A lysine juts from a helix of adenylate kinase from Lactobacillales, placing a positive charge among leucines and a phenylalanine. That surface is the target site, and the binder is a nanobody. Every structure and every effect on binding described here is computed, not measured.

The target sequence: MEYIFLSGVHGVGKSTLLERISKDKNITIESISNLIRQAGNEIKESNKLTKNIPNNQNLWKQELNKKILLDDKKIILDGHFCLLNSKGEVVVLPDNTFEGTKMSKIIFKKEKNEIIKQRIENRDNIIWELETIKLLQSLEEKRAIFFSRKFDIPLFIFDNNELYKDLLEFI

The starting nanobody: EVQLVESGGGLVQAGGSLRLSCVASGINFFDFDRAWYRQPPGNERDWVATIIDDIRKYADSVKGRFTVSRDNAKNTLYLQMNSLEPEDTATYYCWDLFFGIWGQGTLVTVSS

The predicted pose of the binder on its target:
């Protein structure tokens, strides 16, 4: 079953945007991290985990498929194409991360880097260098465009509120 | 197809310098955003440096000693390594962030 992938760096305002969309469209919001956590809870409930335990890359896909089968709403999967680890290394998710899924559309949420920095500092009490935010948003945007072109998936870049009605039509 | 070829490795004494090159061939959609990794003998591959646009990031172990740069006209990524230490001995790899492609590697040996 199909899902829409929402990408954007931490602090870009994805949660606020998704909350707004949910008031205007019948959607289900999921995240890869939450799907992994839900899959891990199910594994803990089983005492017979010996033969065919899937790795973490497959666990979230199985949970996503369960939710698609149980829910008649459109699913928007909140995620990233790249991350920053504790060493300061930019980690790019391999293309096969999404293998076996049906990503039908990509939405990339963009914001001014200075606003992202302010949001992270105010919300998380963590000071990020502006250069790091700039690097992550630039790469995340490039990855969204690359993935869109490679797999022929429609892409919508949401970089201002005036595009909201167009975004709803894209969904 | 995109291919990455590293060169410039060799034997150098501690305190010395080397400059590594990574030449990309094939179709490239973006400004050659790439990274350097290294694999010490018998160990896992470690991140060294990344360049995205004009922004450069370095692992703590190489900050101040290594410099990543690029020449887009030559499709070439460089790693300037100064003040080399025996701990820098490794096979150095170029990584393409978009196609997920590794080069074959170039061996750097730093002797005492």
């Amino acid at each position: 079953m199909e899902y829409i992938f929402l990408s954007g760096v931490h602090g870009v305002g994805k949660s606020t945007l998704l909350e707004r969309i949910s008031k205007d469209k019948n959607i289900t919001i999921e995240s890869i991290s939450n799907l992994i956590r839900q899959a891990g809870n199910e594994i803990k409930e089983s005492n017979k985990l010996t033969k065919n335990i899937p790795n973490n890359q497959n666990l979230w896909k199985q949970e996503l498929n369960k939710k698609i089968l149980l829910d008649d709403k459109k699913i928007i999967l909140d995620g990233h194409f790249c991350l920053l680890n504790s060493k300061g290394e930019v980690v790019v998710l391999p293309d096969n991360t999404f293998e076996g899924t049906k990503m039908s559309k990509i939405i990339f949420k963009k914001e001014k880097n200075e606003i992202i920095k302010q949001r992270i500092e105010n919300r998380d009490n963590i000071i990020w260098e502006l250069e790091t935010i700039k690097l992550l948003q630039s790469l995340e945007e490039k990855r969204a465009i690359f993935f869109s072109r490679k797999f022929d998936i429609p892409l919508f870049i949401f970089d201002n509120n005036e595009l909201y009605k167009d975004l709803l039509e894209f969904i | 197809e995109v291919q990455l070829v590293e060169s410039g490795g060799g034997l150098v004494q501690a305190g010395g310098s080397l400059r590594l090159s990574c030449v990309a061939s094939g179709i490239n959609f973006f400004d050659f955003d790439r990274a350097w990794y290294r694999q010490p003998p018998g160990n896992e591959r470690d991140w060294v440096a990344t360049i995205i646009d004009d922004i450069r990031k370095y692992a703590d172990s190489v900050k101040g000693r290594f410099t990543v740069s690029r020449d887009n006209a030559k499709n070439t990524l460089y790693l300037q390594m100064n003040s080399l230490e025996p701990e820098d001995t490794a096979t150095y790899y170029c990584w393409d962030l978009f196609f997920g492609i590794w080069g074959q590697g170039t061996l750097v040996t730093v002797s005492s």

Numbering runs sequentially along each chain, with no antibody scheme. Each trial modifies the current lead, initially the starting design, and changes are kept only if they rank higher.

Trial 1, D53N+K57H, ranks far lower. In the binder's CDR2, Asp53 hydrogen-bonds to target Ser138 and forms a salt bridge with that helical lysine, Lys142, while binder Lys57 lies against target Gly88 and Leu135. The variant cannot be placed reliably. Losing the negative charge is a plausible cause, but the two changes are not separated.

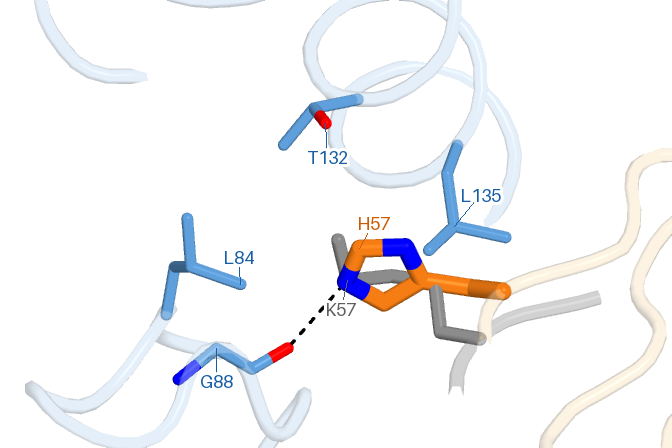
K57H is shown near target Gly88, Thr132 and Leu135, with the old side chain gray, the new one orange and target residues blue. Throughout, dashed lines are the polar contacts of just the one model drawn; the text follows the consensus of the predictions, so the two can differ.

Trial 2, F30P in CDR1, leaves predicted affinity about the same. Binder Phe30 touches target Phe146, whereas proline makes no lasting contact, so this aromatic pairing seems dispensable.

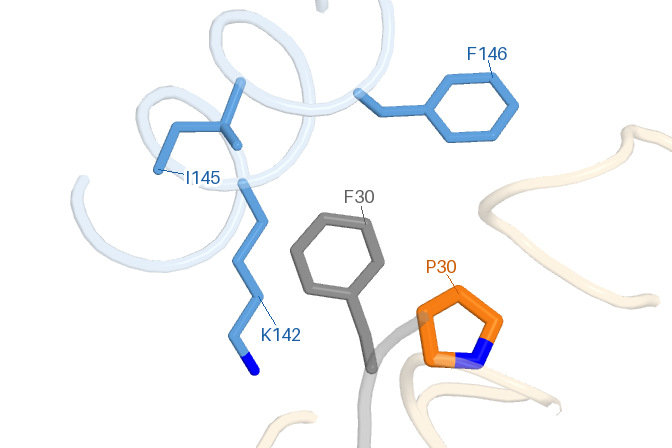
F30P is shown beside target Lys142, Ile145 and Phe146.

In trial 3, F98N in CDR3, the modelled interface deteriorates sharply. Binder Phe98 rests against target Leu139, Lys142, Arg143 and Phe146, with a backbone hydrogen bond to Arg143. Asparagine yields no dependable pose, probably because a small amide is a poor partner for leucine, phenylalanine and the hydrocarbon stems of two basic residues.

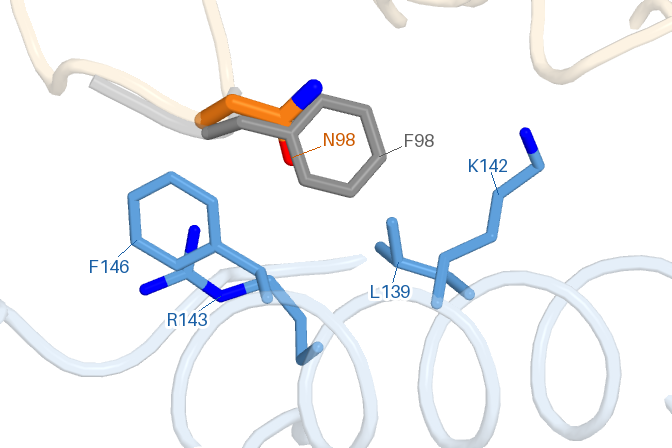
F98N is drawn among target Leu139, Lys142, Arg143 and Phe146.

Trial 4, I52L in CDR2, is predicted to impair binding severely. Binder Ile52 sits on target Leu135 and Leu139, and with leucine the complex becomes uncertain. The two side chains are isomers, which points to shape: isoleucine branches at the beta carbon, next to the backbone, and leucine one carbon farther out.

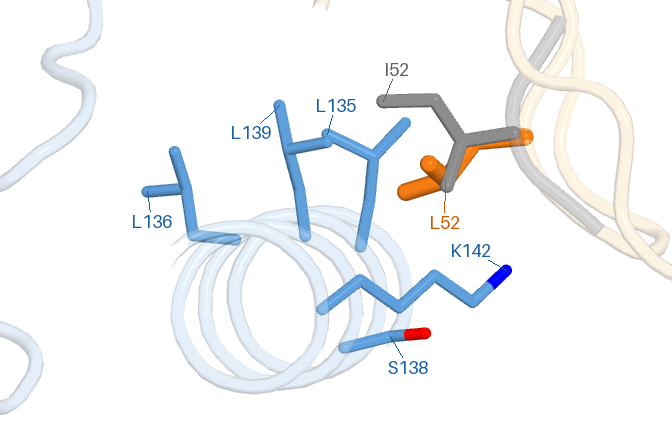
I52L is laid onto the earlier pose, near target Leu135, Ser138 and Leu139.

With I55G in trial 5, the modelled interaction gets much weaker. Ile55 of CDR2 covers target Lys134 and Leu135, and the glycine variant finds no convincing placement. Glycine removes that nonpolar cover and may also loosen the loop.

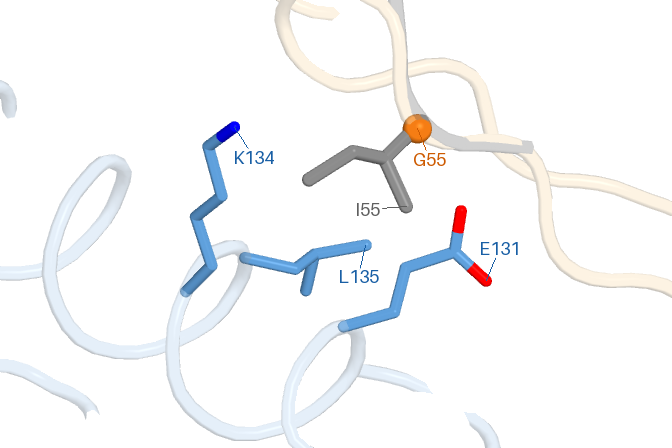
I55G is overlaid on the earlier pose beside target Glu131, Lys134 and Leu135.

Trial 6, F30Y+D53E, ranks far below the current lead. It alters both the binder ring touching target Phe146 and the carboxylate engaging target Ser138 and Lys142, and no reliable pose results. Since position 30 tolerates proline, suspicion falls on the glutamate.

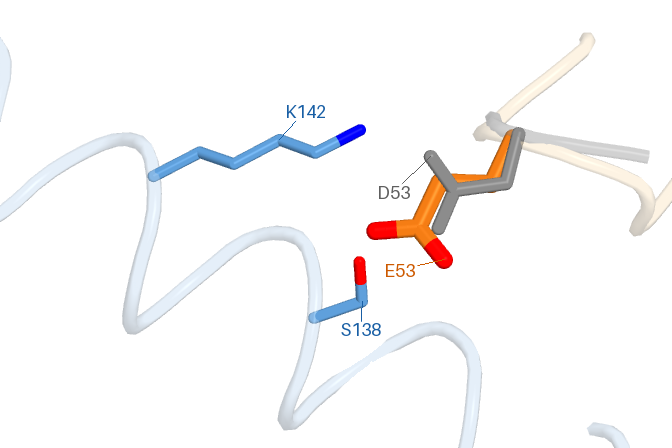
D53E is superposed on the earlier pose with target Ser138 and Lys142.

Trial 7 makes D53E alone, and predicted affinity is again far lower. The pose is just as uncertain, so this change suffices to do the damage. Glutamate keeps the charge but adds a methylene, which likely carries the carboxylate beyond the spot where it can meet both target Ser138 and Lys142.

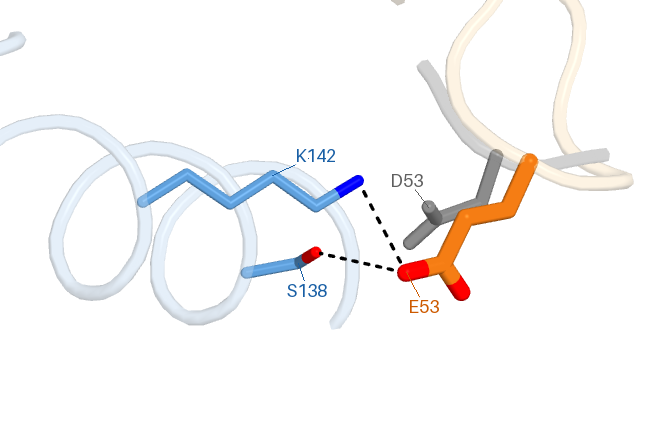
D53E is shown with target Ser138 and Lys142.

F98W, in trial 8, greatly weakens the modelled interaction. Where phenylalanine nestles between target Leu139 and Phe146, tryptophan gives no well-defined complex. Aromatic character is apparently not enough, and the fused rings may be too wide.

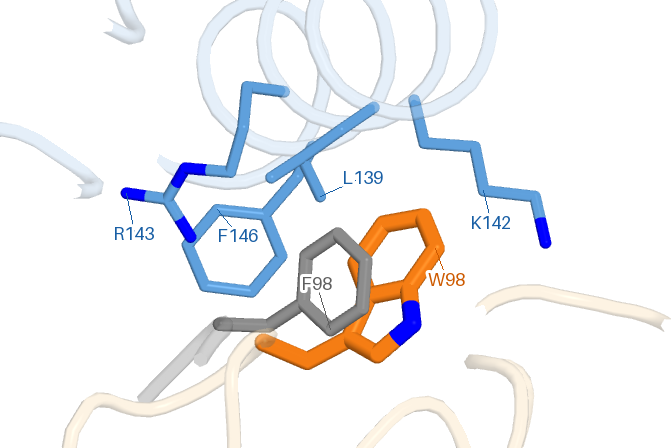
F98W appears against target Leu139, Lys142, Arg143 and Phe146.

Trial 9, F98I, is predicted to improve binding and becomes the current lead. Binder Ile98 keeps the packing against target Lys142 and Phe146 and the backbone hydrogen bond to Arg143, though it no longer reaches Leu139. The contacts alone do not explain the gain; a compact hydrophobic side chain may simply settle more easily.

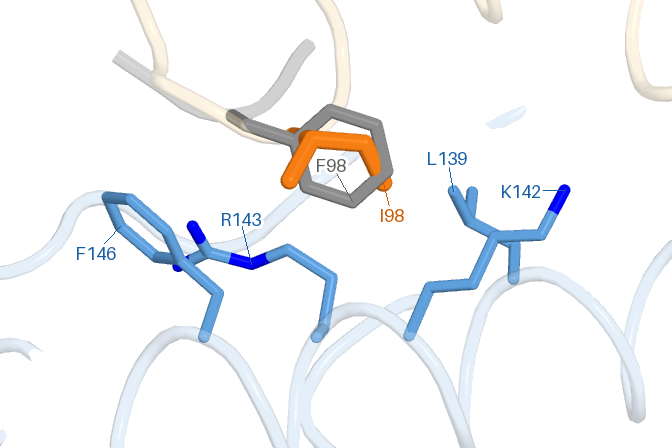
F98I is seen with target Leu139, Lys142, Arg143 and Phe146.

In trial 10, G100Q in CDR3, the modelled interface improves, and the change joins Ile98 in the current lead. Glycine has no consistent contact, whereas Gln100 hydrogen-bonds to the backbone of target Leu93 and Asp95. Its amide can both donate and accept hydrogen bonds, and probably adds an anchor beside the main helix.

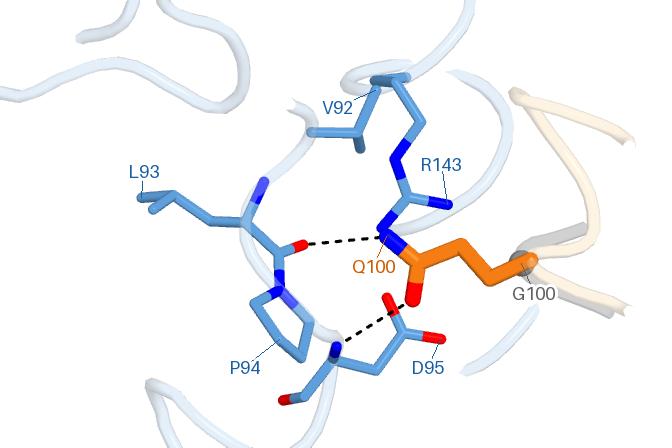
G100Q is shown near target Leu93, Pro94 and Asp95.

Trial 11, D31Y in CDR1, makes no appreciable difference to the ranking. In the current lead, Asp31 forms a salt bridge with target Lys142, and tyrosine leans on that lysine instead. The charge may be expendable because binder Asp33 and Asp53 also pair with it.

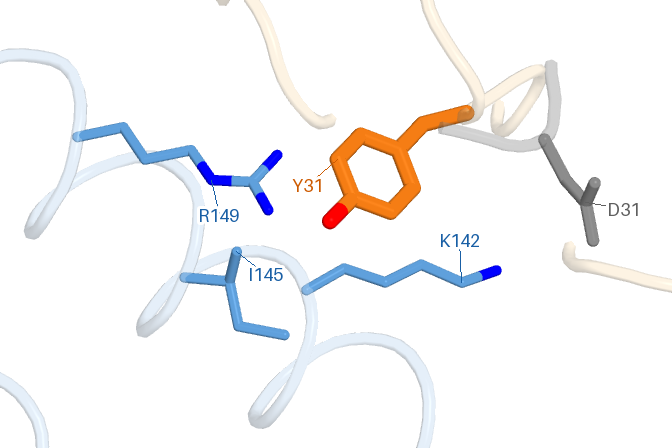
D31Y is drawn with target Lys142, Ile145 and Arg149.

With F30D in trial 12, predicted affinity holds roughly level. The ring's contacts with target Ile145 and Phe146 disappear, and aspartate supplies no steady replacement. Elsewhere, binder Asp33 and Gln100 pick up target Leu139 and Pro94 respectively, while binder Lys57 leaves target Gly88, to no net benefit.

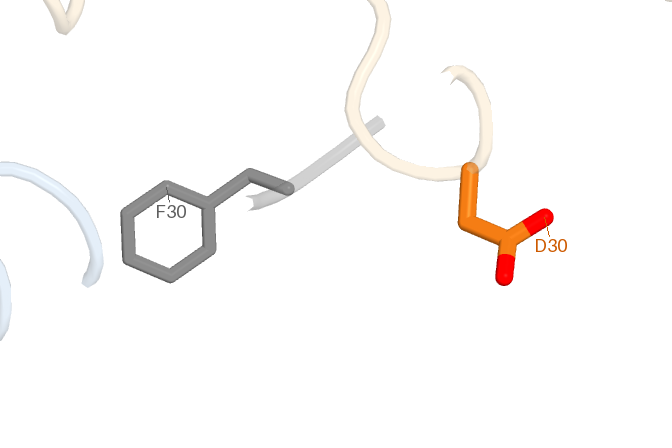
F30D is shown with the old binder laid onto the new pose and no target residue close enough to draw.

Trial 13, I52M+F99V, makes the modelled interaction much weaker. Binder Met52 keeps target Leu135 and Leu139, but gives up the contact isoleucine now makes with Val90 and extends to Ser138 and Lys142. In CDR3, Val99 touches target Phe146 as Phe99 does, and binder Lys57 loses target Gly88. A poorly fitting methionine would agree with the leucine result, though the smaller residue at 99 could contribute.

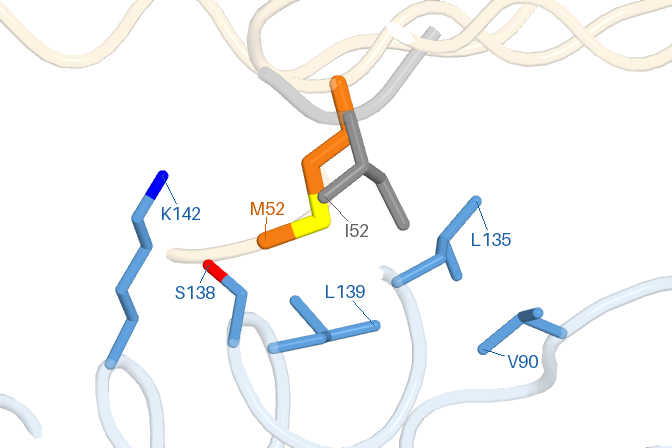
I52M is shown among target Val90, Leu135, Ser138, Leu139 and Lys142.

Trial 14, L97I in CDR3, ranks lower. The side chain's contact moves from target Val92 to Leu139, while binder Lys57 trades target Gly88 for a salt bridge with Glu129. Branching nearer the backbone may shift how the binder sits, and the new charge pair evidently does not compensate.

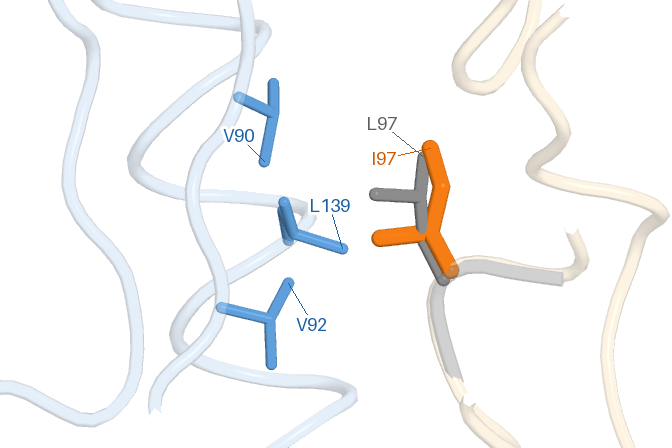
L97I appears beside target Val90, Val92 and Leu139.

D31I, in trial 15, leaves the modelled interaction about as strong as before. Isoleucine forfeits the salt bridge to target Lys142 and finds no stable partner, while binder Asp33 gains contact with target Leu139. Again the acid at 31 looks optional.

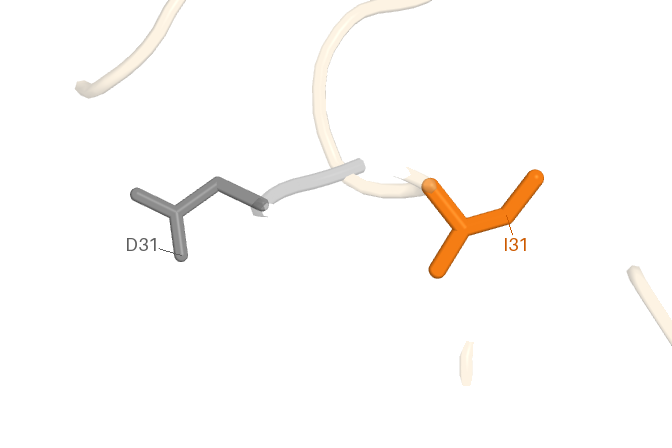
D31I is shown with the old binder superposed on the new pose, with no target residue within drawing range.

Trial 16, F30S, ranks alongside the current lead. Serine does not maintain the ring's contacts with target Ile145 and Phe146. As with proline and aspartate, giving up that packing seems to cost little.

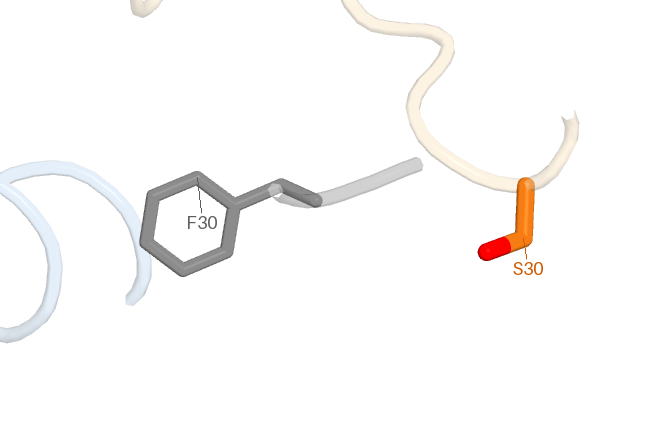
F30S is drawn with the old binder overlaid on the new pose and no target residue near enough to include.

In trial 17, I52V+I98Y, predicted affinity is higher, and both changes are kept. Binder Val52 releases target Val90 but holds Leu135 and Leu139, preserving the beta branch. Binder Tyr98 retains target Lys142, Arg143 and Phe146, along with the backbone hydrogen bond, and regains Leu139. Binder Phe30 also reaches target Arg149. Since positions 52 and 98 both meet target Leu139, trimming one might make room for the other, but neither change can be credited alone.

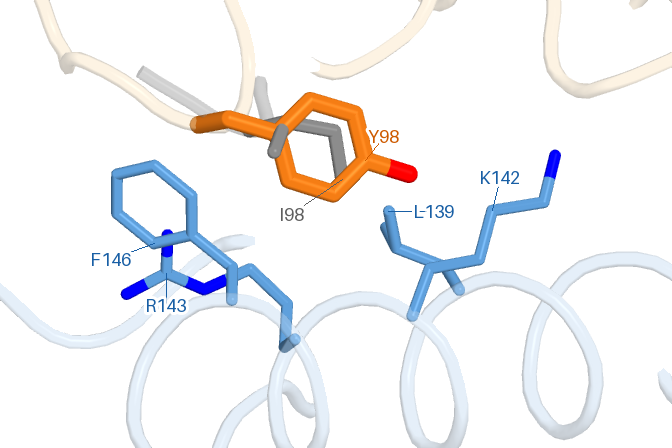
I98Y is shown against target Leu139, Lys142, Arg143 and Phe146.

The best design overall is therefore I52V+F98Y+G100Q relative to the start. It ranks far higher than the starting nanobody, and its interface is predicted with confidence.

Its sequence: EVQLVESGGGLVQAGGSLRLSCVASGINFFDFDRAWYRQPPGNERDWVATIVDDIRKYADSVKGRFTVSRDNAKNTLYLQMNSLEPEDTATYYCWDLYFQIWGQGTLVTVSS

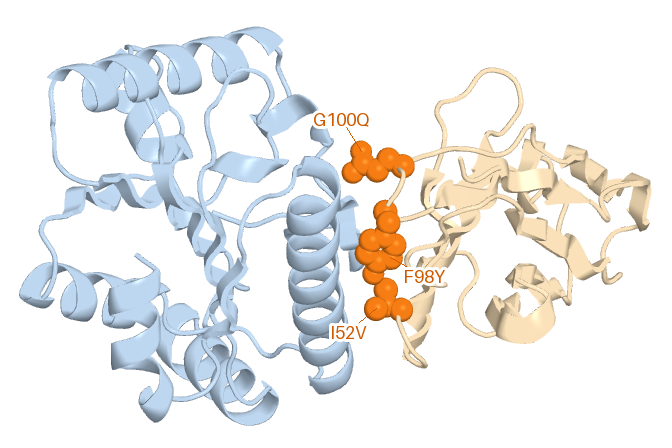
The whole final complex is shown with the target pale blue, the binder pale orange and the side chains that differ from the start as orange spheres.

Against this target, the predictions favor closely fitted nonpolar side chains along the helix bearing Leu135, Leu139 and Phe146. On the binder, that means beta-branched valine or isoleucine at 52, a hydrophobic side chain such as isoleucine at 55, and leucine over isoleucine at 97. At 98, isoleucine outranks phenylalanine, and tyrosine does best in the company of Val52.

The favored polar residues are aspartate at 53, spanning target Ser138 and Lys142, and glutamine at 100, reaching the backbone of target Leu93 and Asp95. Binder Asp33 also pairs with target Lys142, and framework Tyr37 and Trp47 meet the target loop around Glu89, though their importance is untested. Positions 30 and 31 tolerate varied replacements despite touching the target. The changes to avoid, on these predictions, are lengthening the acid at 53, moving or probably removing the branch at 52, stripping the side chain from 55, and placing either a small amide or tryptophan at 98.